Designing a minibinder against UPF0346 protein PEPE_1063

A surface that mixes charged, polar and oily groups poses an awkward chemical problem. Covering the oily groups is favorable, but each polar group buried along with them loses its water and needs a new partner. The site on UPF0346 protein PEPE_1063 was such a surface, mostly helical, with acidic side chains, a lysine and several serines set among methionine, phenylalanine and tryptophan. All structures and binding effects described here were computed, not measured.

The target sequence: MKKSFFEYLMTQRNPQPNNEVEEFANQAFFDQVFPKQSRDFDEISKYLELNAGYLQSMSIFDSAWQRYLESEQF

The starting minibinder, 91 residues long: MREEEREERELIEAYDRGRKISRIVKELMEELGLSEGEKERVLEALADLLESIGVPPEIAEYLVSDDPGRPLLRFNEFLEEYREEARRARQ

The two are predicted to dock like this:
Amino acid sequence: MKKSFFEYLMTQRNPQPNNEVEEFANQAFFDQVFPKQSRDFDEISKYLELNAGYLQSMSIFDSAWQRYLESEQF
Amino acid sequence: MREEEREERELIEAYDRGRKISRIVKELMEELGLSEGEKERVLEALADLLESIGVPPEIAEYLVSDDPGRPLLRFNEFLEEYREEARRARQ
């Protein structure tokens, strides 16, 4: 079963984050309006561009999305 | 602060602003129902605007395009090349 981006991102949480993606994951955990079921890049990108004050840069999302795509390969 | 580090930060900030600006403009164009010719002229002006605030021309072209996945891949590649050039300049 394929994961949503949010489900993937939650696997990247780390209490002592080693990188910006892990920090993003930690912050997104508290974002109650995140589109948690979405697998759609543009929908999630739009949400984050317009709503995610906790995200320091969209380049961090770009990196997280690339990791998500790689994780979906068998 | 090293000049290369300040320049990298400014590049990332320009990208973030450009991404938000391009999103807002595209959403507005759809809401207003512009003709195809009007959309083309607005997007050309948008690309020029993005460049004026520091977005690299290649990235600005992708940001105004209809391909939502291309800006992600292109900016990450551009940033990596920038970091590599800065590393070589220090040697």

The binder met the target through helix 1, helix 4 and the loop leading into helix 4. Each variant was made from the best sequence so far, called the working design, and compared with it.

The sequence containing E13K+P68R+L73G was predicted to bind more tightly than the starting design. Binder Pro68, in the loop, had rested against target Phe41 and Asp42, whereas Arg68 found no steady partner. Neither did binder Lys13 or Gly73. Elsewhere, binder Asn76 gained hydrogen bonds to target Ser63 and the Ser59 backbone, while some packing on target Glu49 and Asp62 was lost. Helix 4 may have settled differently, though no single replacement could be credited. This variant became the working design.

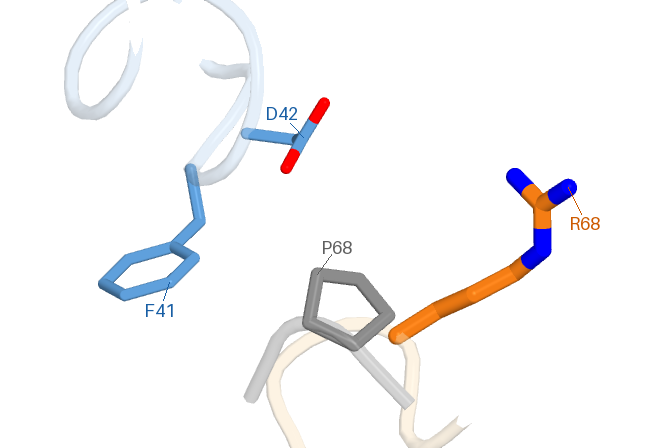
P68R near target Phe41 and Asp42, with the old side chain in gray, the new one in orange and target residues in blue. These views use one predicted model apiece and draw its polar contacts as dashes; the text goes by what most predictions agree on, which may be fewer bonds.

D16L+R19Y+E27Q was predicted to be far looser than the working design. In helix 1, binder Asp16 had hydrogen-bonded to target Ser57 and the Met58 backbone, Arg19 had formed salt bridges with target Glu49 and Asp62, and Glu27 had paired with target Lys46. The variant could not be placed reliably on the target, plausibly because these complementary charges were gone.

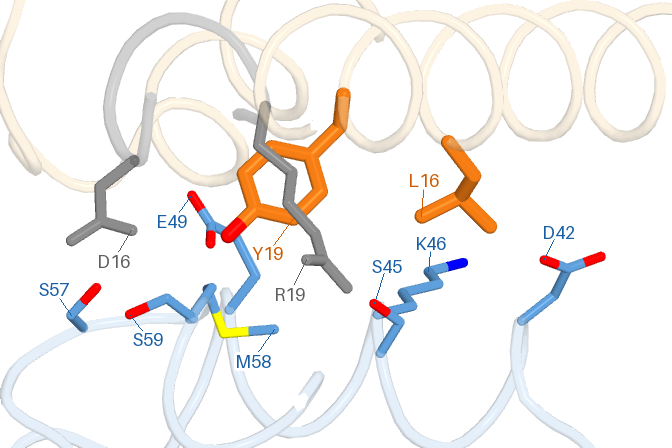
R19Y and D16L, with target residues including Ser45, Glu49, Ser57 and Met58.

With I12Y+D16N applied, predicted binding was reduced. Binder Tyr12 lay against target Ser57, which isoleucine had only grazed. Binder Asn16 hydrogen-bonded to the backbone of target Gln56 and Met58 but gave up aspartate's hold on Ser57. A neutral amide generally accepts hydrogen bonds less strongly than a carboxylate, which may have outweighed the added packing.

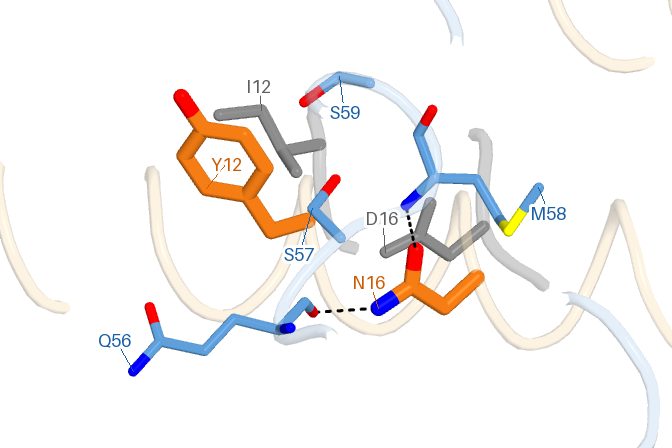
D16N and I12Y beside target Gln56, Ser57, Met58 and Ser59.

The computed effect of D16F+L72I+N76F on binding was strongly negative. Binder Asp16 and Asn76 had both hydrogen-bonded to target serines and nearby backbone, which a phenyl ring cannot do, and Leu72 had touched target Phe41. No dependable bound arrangement emerged, so the cost of losing those polar groups could only be inferred.

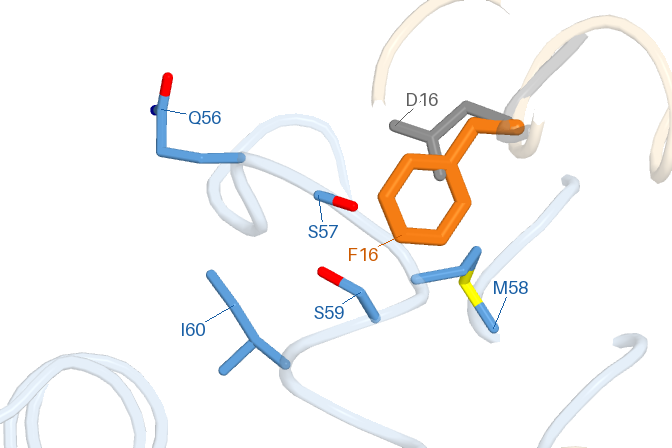
D16F laid onto the earlier design's pose, beside target residues Gln56 through Ile60.

The sequence containing R19V+R70D was expected to bind far more loosely, and its position on the target was uncertain. Besides its salt bridges, binder Arg19 had hydrogen-bonded to target Ser45 and lain against Met58, whereas binder Arg70 had merely brushed target Phe41. Valine has neither arginine's reach nor its charge, making it the likelier cause, although a new aspartate near an acidic surface could also have hurt.

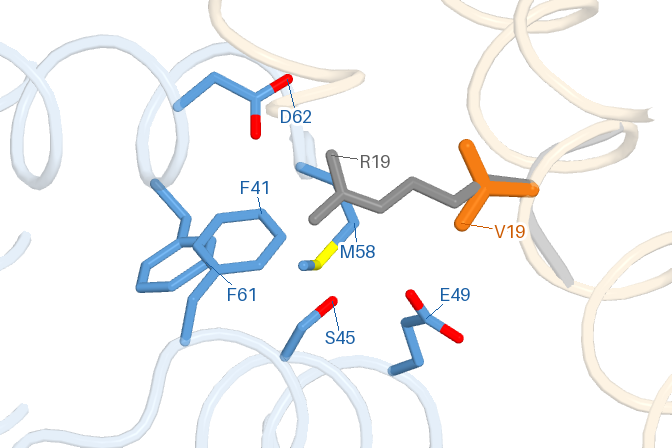
R19V laid onto the earlier design's pose, with target residues including Ser45, Glu49, Met58 and Asp62.

D16N+R23K was modelled as far looser than the working design, with no trustworthy bound structure. Binder Arg23, in helix 1, had bridged target Asp42 and Glu49 and hydrogen-bonded to Ser45. Lysine keeps the charge but lacks the broad guanidinium group that engages several partners at once. Since D16N had appeared in a milder loss, lysine may have added to the damage, though Tyr12 was also absent here.

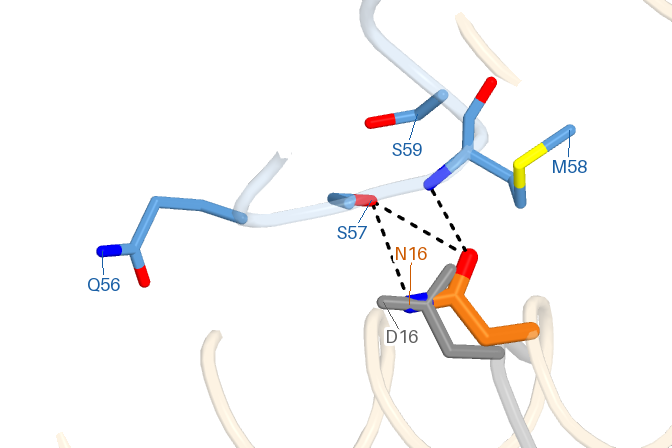
D16N beside target Gln56, Ser57, Met58 and Ser59.

With G69I+N76Y applied, computed binding was greatly reduced, and no convincing complex formed. Binder Gly69 had made no steady contact, but glycine permits loop shapes that isoleucine resists. Tyrosine, meanwhile, may have been too large to reproduce the hydrogen bonds from binder Asn76 to target Ser59 and Ser63.

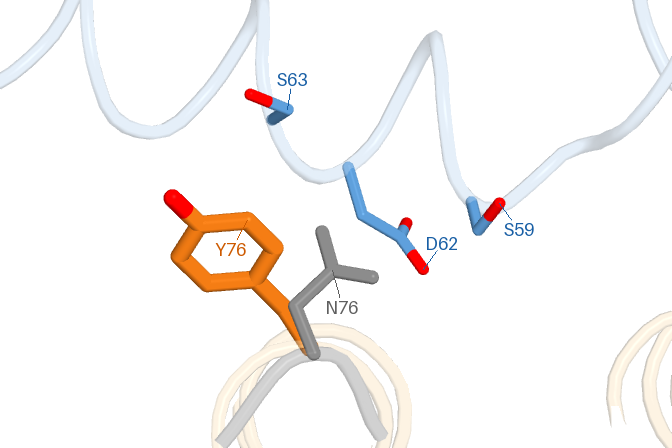
N76Y near target Ser59, Asp62 and Ser63.

The predicted effect of D16E+R23M+L72A was strongly negative, leaving the binder without a reliable placement. Glutamate lengthened the acid facing target Ser57, methionine removed the charge that had paired with target Asp42 and Glu49, and alanine shortened the side chain beside target Phe41. Their separate costs could not be distinguished.

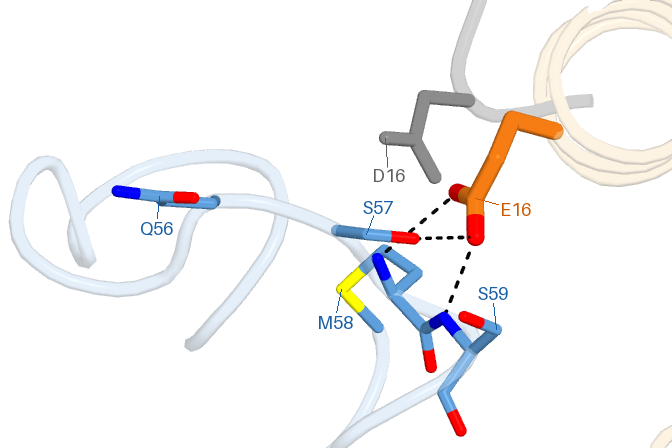
D16E next to target Gln56, Ser57, Met58 and Ser59.

The sequence containing S22A+L72A was predicted to bind more tightly. Binder Ala72, in helix 4, kept leucine's contact with target Phe41 and also met Asp62, perhaps because a smaller side chain let the helix approach more closely. Binder position 22 had no steady target contact before or after, but alanine favors helices and may have steadied helix 1. Both replacements entered the working design. The result also suggested that the previous variant had suffered mainly from D16E, R23M or both.

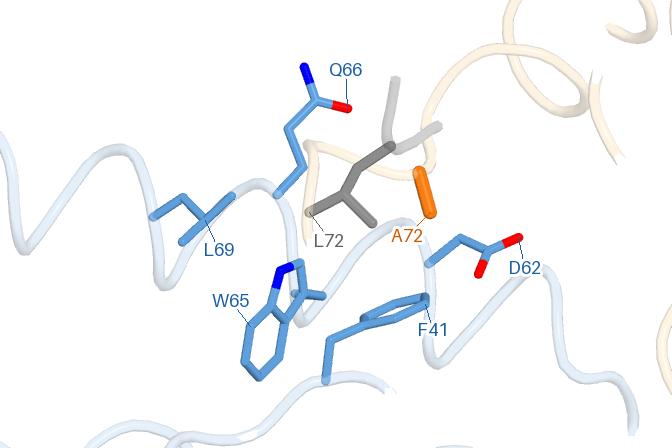
L72A among target Phe41, Asp62, Trp65, Gln66 and Leu69.

Y15L+R19L+E27D came out far looser than the new working design in the prediction, with no well-defined complex. Binder Tyr15 had hydrogen-bonded to target Asp62, and Arg19 had formed a salt bridge with the same carboxylate. Leucines could supply neither interaction. Shortening binder Glu27 may also have strained its pairing with target Lys46.

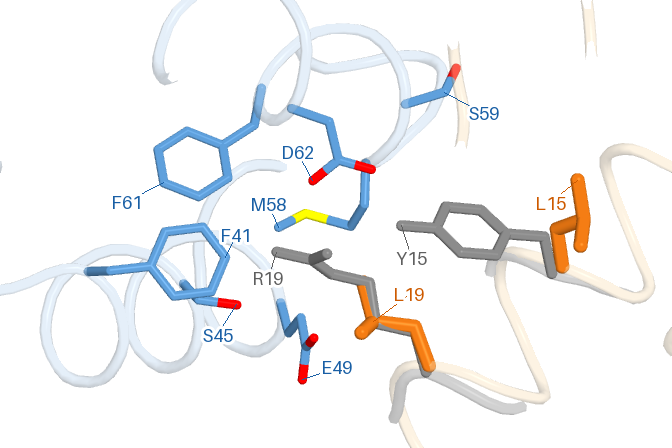
R19L and Y15L laid onto the earlier design's pose, with target residues including Glu49, Met58, Ser59 and Asp62.

With G69R+G73A applied, expected binding was reduced. Binder Arg69 found no steady partner, and Ala73 skimmed target Gln66 just as glycine had. Contact with target Phe41 passed from binder Ala72 to Pro71. These small shifts did not clearly explain the loss, though removing glycines may have restricted the backbone.

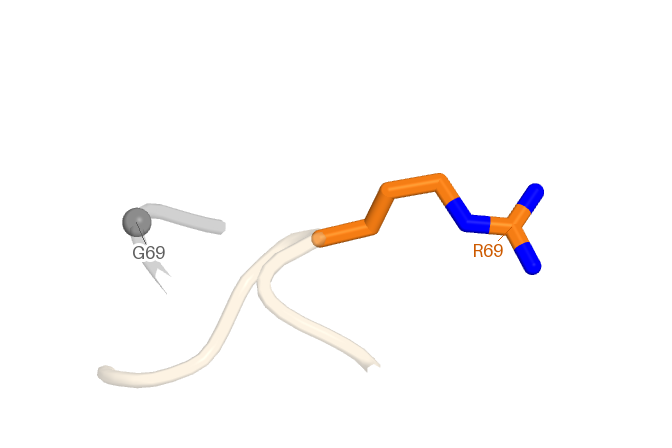
G69R, with the old binder laid onto the new pose and no target residue close enough to be drawn.

The computed effect of E4A+D48E+P71N on binding was positive. Binder positions 4 and 48 made no steady target contact, and Asn71, like proline, only grazed target Gln66. The gains lay elsewhere: binder Arg19 settled against target Glu49, Arg68 met target Phe41, and the Gly69 backbone hydrogen-bonded to target Trp65, although Ala72 lost its contact with target Phe41. Removing the rigid proline may have let the loop fit better, but that replacement was not tested alone. This variant became the working design.

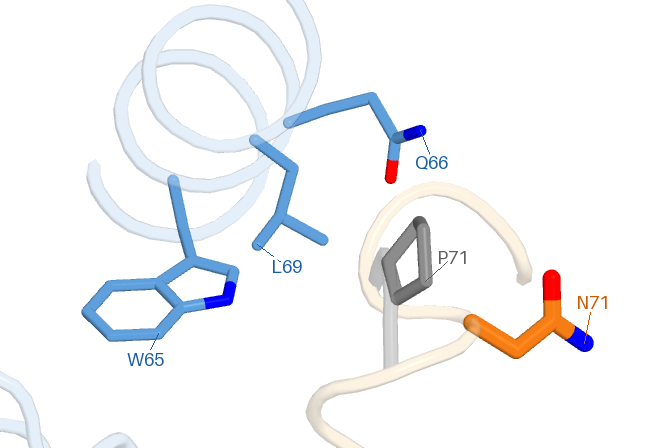
P71N near target Trp65, Gln66 and Leu69.

K20R+N71P+N76R was predicted to be far looser than that design. Binder Arg20 lay against target Glu49 as lysine had. Binder Arg76 kept a hydrogen bond to target Ser63 and reached target Glu20 for a salt bridge, but lost the bond to the Ser59 backbone. Binder Arg19, Glu27 and Ala72 also lost packing against target Glu49, Lys46 and Trp65, respectively. The restored proline or a new arginine may have disturbed the wider fit by more than a salt bridge could repay.

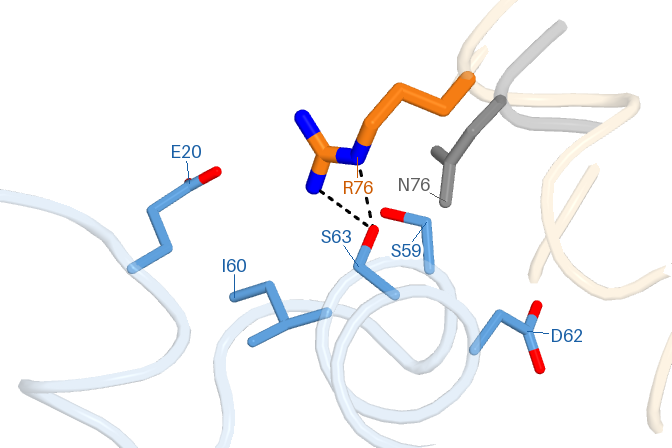
N76R with target Glu20, Ser59, Ile60, Asp62 and Ser63.

With D16E+R68P+N76R applied, modelled binding was greatly reduced. Binder Glu16 kept aspartate's hydrogen bonds, and Arg76 again paired with target Glu20. Binder Pro68 still touched target Phe41 but could not keep arginine's salt bridge to Asp42. The binder's Gly73 backbone also lost its hydrogen bond to target Gln66, and Arg19 its packing on target Glu49. Again, a new ion pair apparently failed to offset losses across the interface.

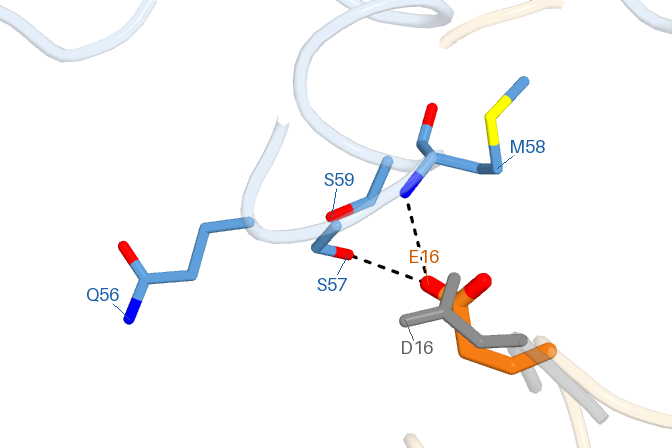
D16E facing target Gln56, Ser57, Met58 and Ser59.

The predicted effect of D16S+G69I+A72I was strongly negative. Binder Ser16 preserved the hydrogen bonds to target Ser57 and Met58, Ile72 spread across target Phe41, Asp62 and Trp65, and binder Tyr15 and Arg23 gained contacts. However, the binder's backbone bonds from positions 69 and 73 to target Trp65 and Gln66 disappeared, as did packing by binder Glu27 and Arg68. The bulky isoleucines may have displaced the loop, and the lost charge at position 16 may also have mattered.

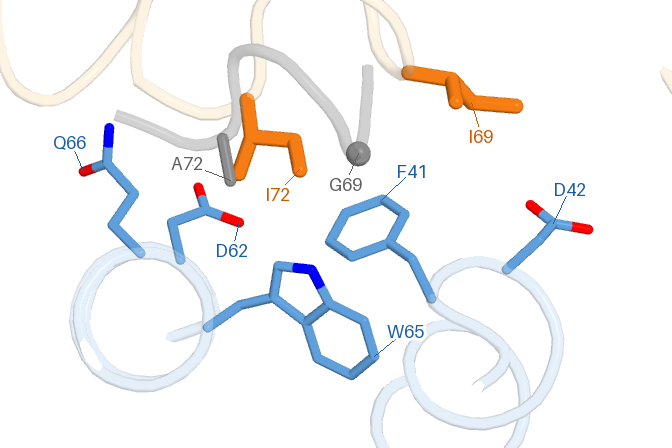
A72I and G69I near target Phe41, Asp42, Asp62, Trp65 and Gln66.

The sequence containing D16P+R19N+N76H was expected to bind far more loosely and could not be positioned with confidence. Proline removed the carboxylate facing target Ser57 and probably distorted helix 1. Asparagine could not replace the salt bridges to target Glu49 and Asp62, and histidine altered the group facing target Ser59 and Ser63.

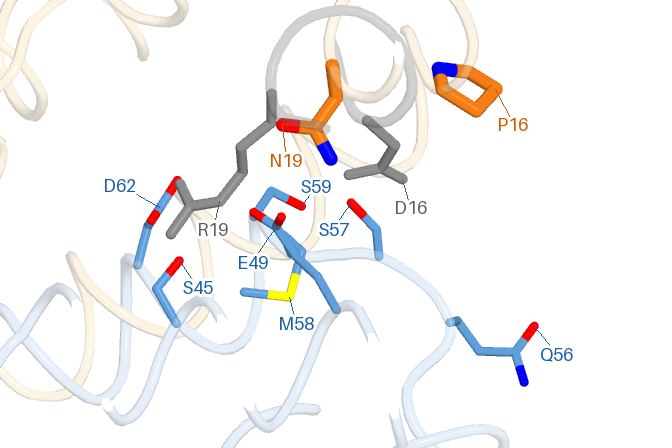
R19N and D16P laid onto the earlier design's pose, with target residues including Glu49, Ser57, Met58 and Asp62.

D16V+R23Y+R68N was computed to be far looser than the working design, again without a credible complex. Valine could not hydrogen-bond to target Ser57 as binder Asp16 had, and replacing binder Arg23 and Arg68 removed the charges paired with target Glu49 and Asp42. Any of these losses could have contributed.

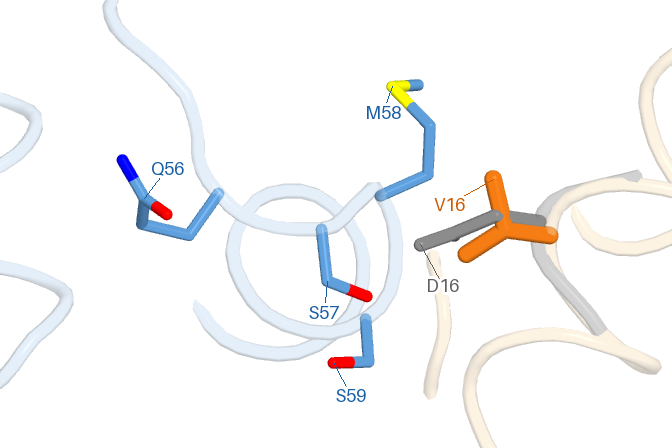
D16V laid onto the earlier design's pose, beside target Gln56, Ser57, Met58 and Ser59.

The best design overall therefore carried E4A+E13K+S22A+D48E+P68R+P71N+L72A+L73G. It was predicted to bind far better than the starting design, and its interface was modelled with confidence.

Its sequence: MREAEREERELIKAYDRGRKIARIVKELMEELGLSEGEKERVLEALAELLESIGVPPEIAEYLVSDDRGRNAGRFNEFLEEYREEARRARQ

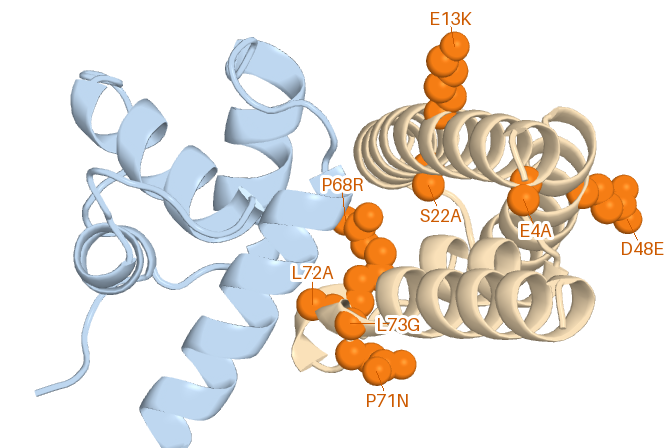
The whole final complex, with the target in pale blue, the binder in pale orange and side chains that differ from the start as orange spheres.

Taken together, the predictions favored a binder whose helix 1 matched the target's polar groups. That meant a short acid at position 16 for target Ser57 and the Met58 backbone, and arginine at 19 for target Ser45, Glu49 and Asp62. Around them, binder Tyr15 offered a hydrogen bond to target Asp62, Lys20 and Arg23 met target Glu49, and Glu27 paired with target Lys46. In helix 4, binder Phe75 covered target Ser59, and the compact amide of Asn76 bonded to target Ser63 and the Ser59 backbone.

Near target Phe41, Trp65 and Gln66, the predictions favored small residues and backbone hydrogen bonds: glycine at binder positions 69 and 73, alanine at 72 and asparagine rather than proline at 71, with Arg68 reaching target Phe41 and Asp42. They disfavored variants that replaced binder Asp16, Arg19 or Arg23, even with similar residues, or put larger side chains at 69 or 76. Because replacements always came in groups, these preferences for individual positions remained inferences, but the pattern favored keeping the polar network intact and avoiding bulk where the binder's loop met the target.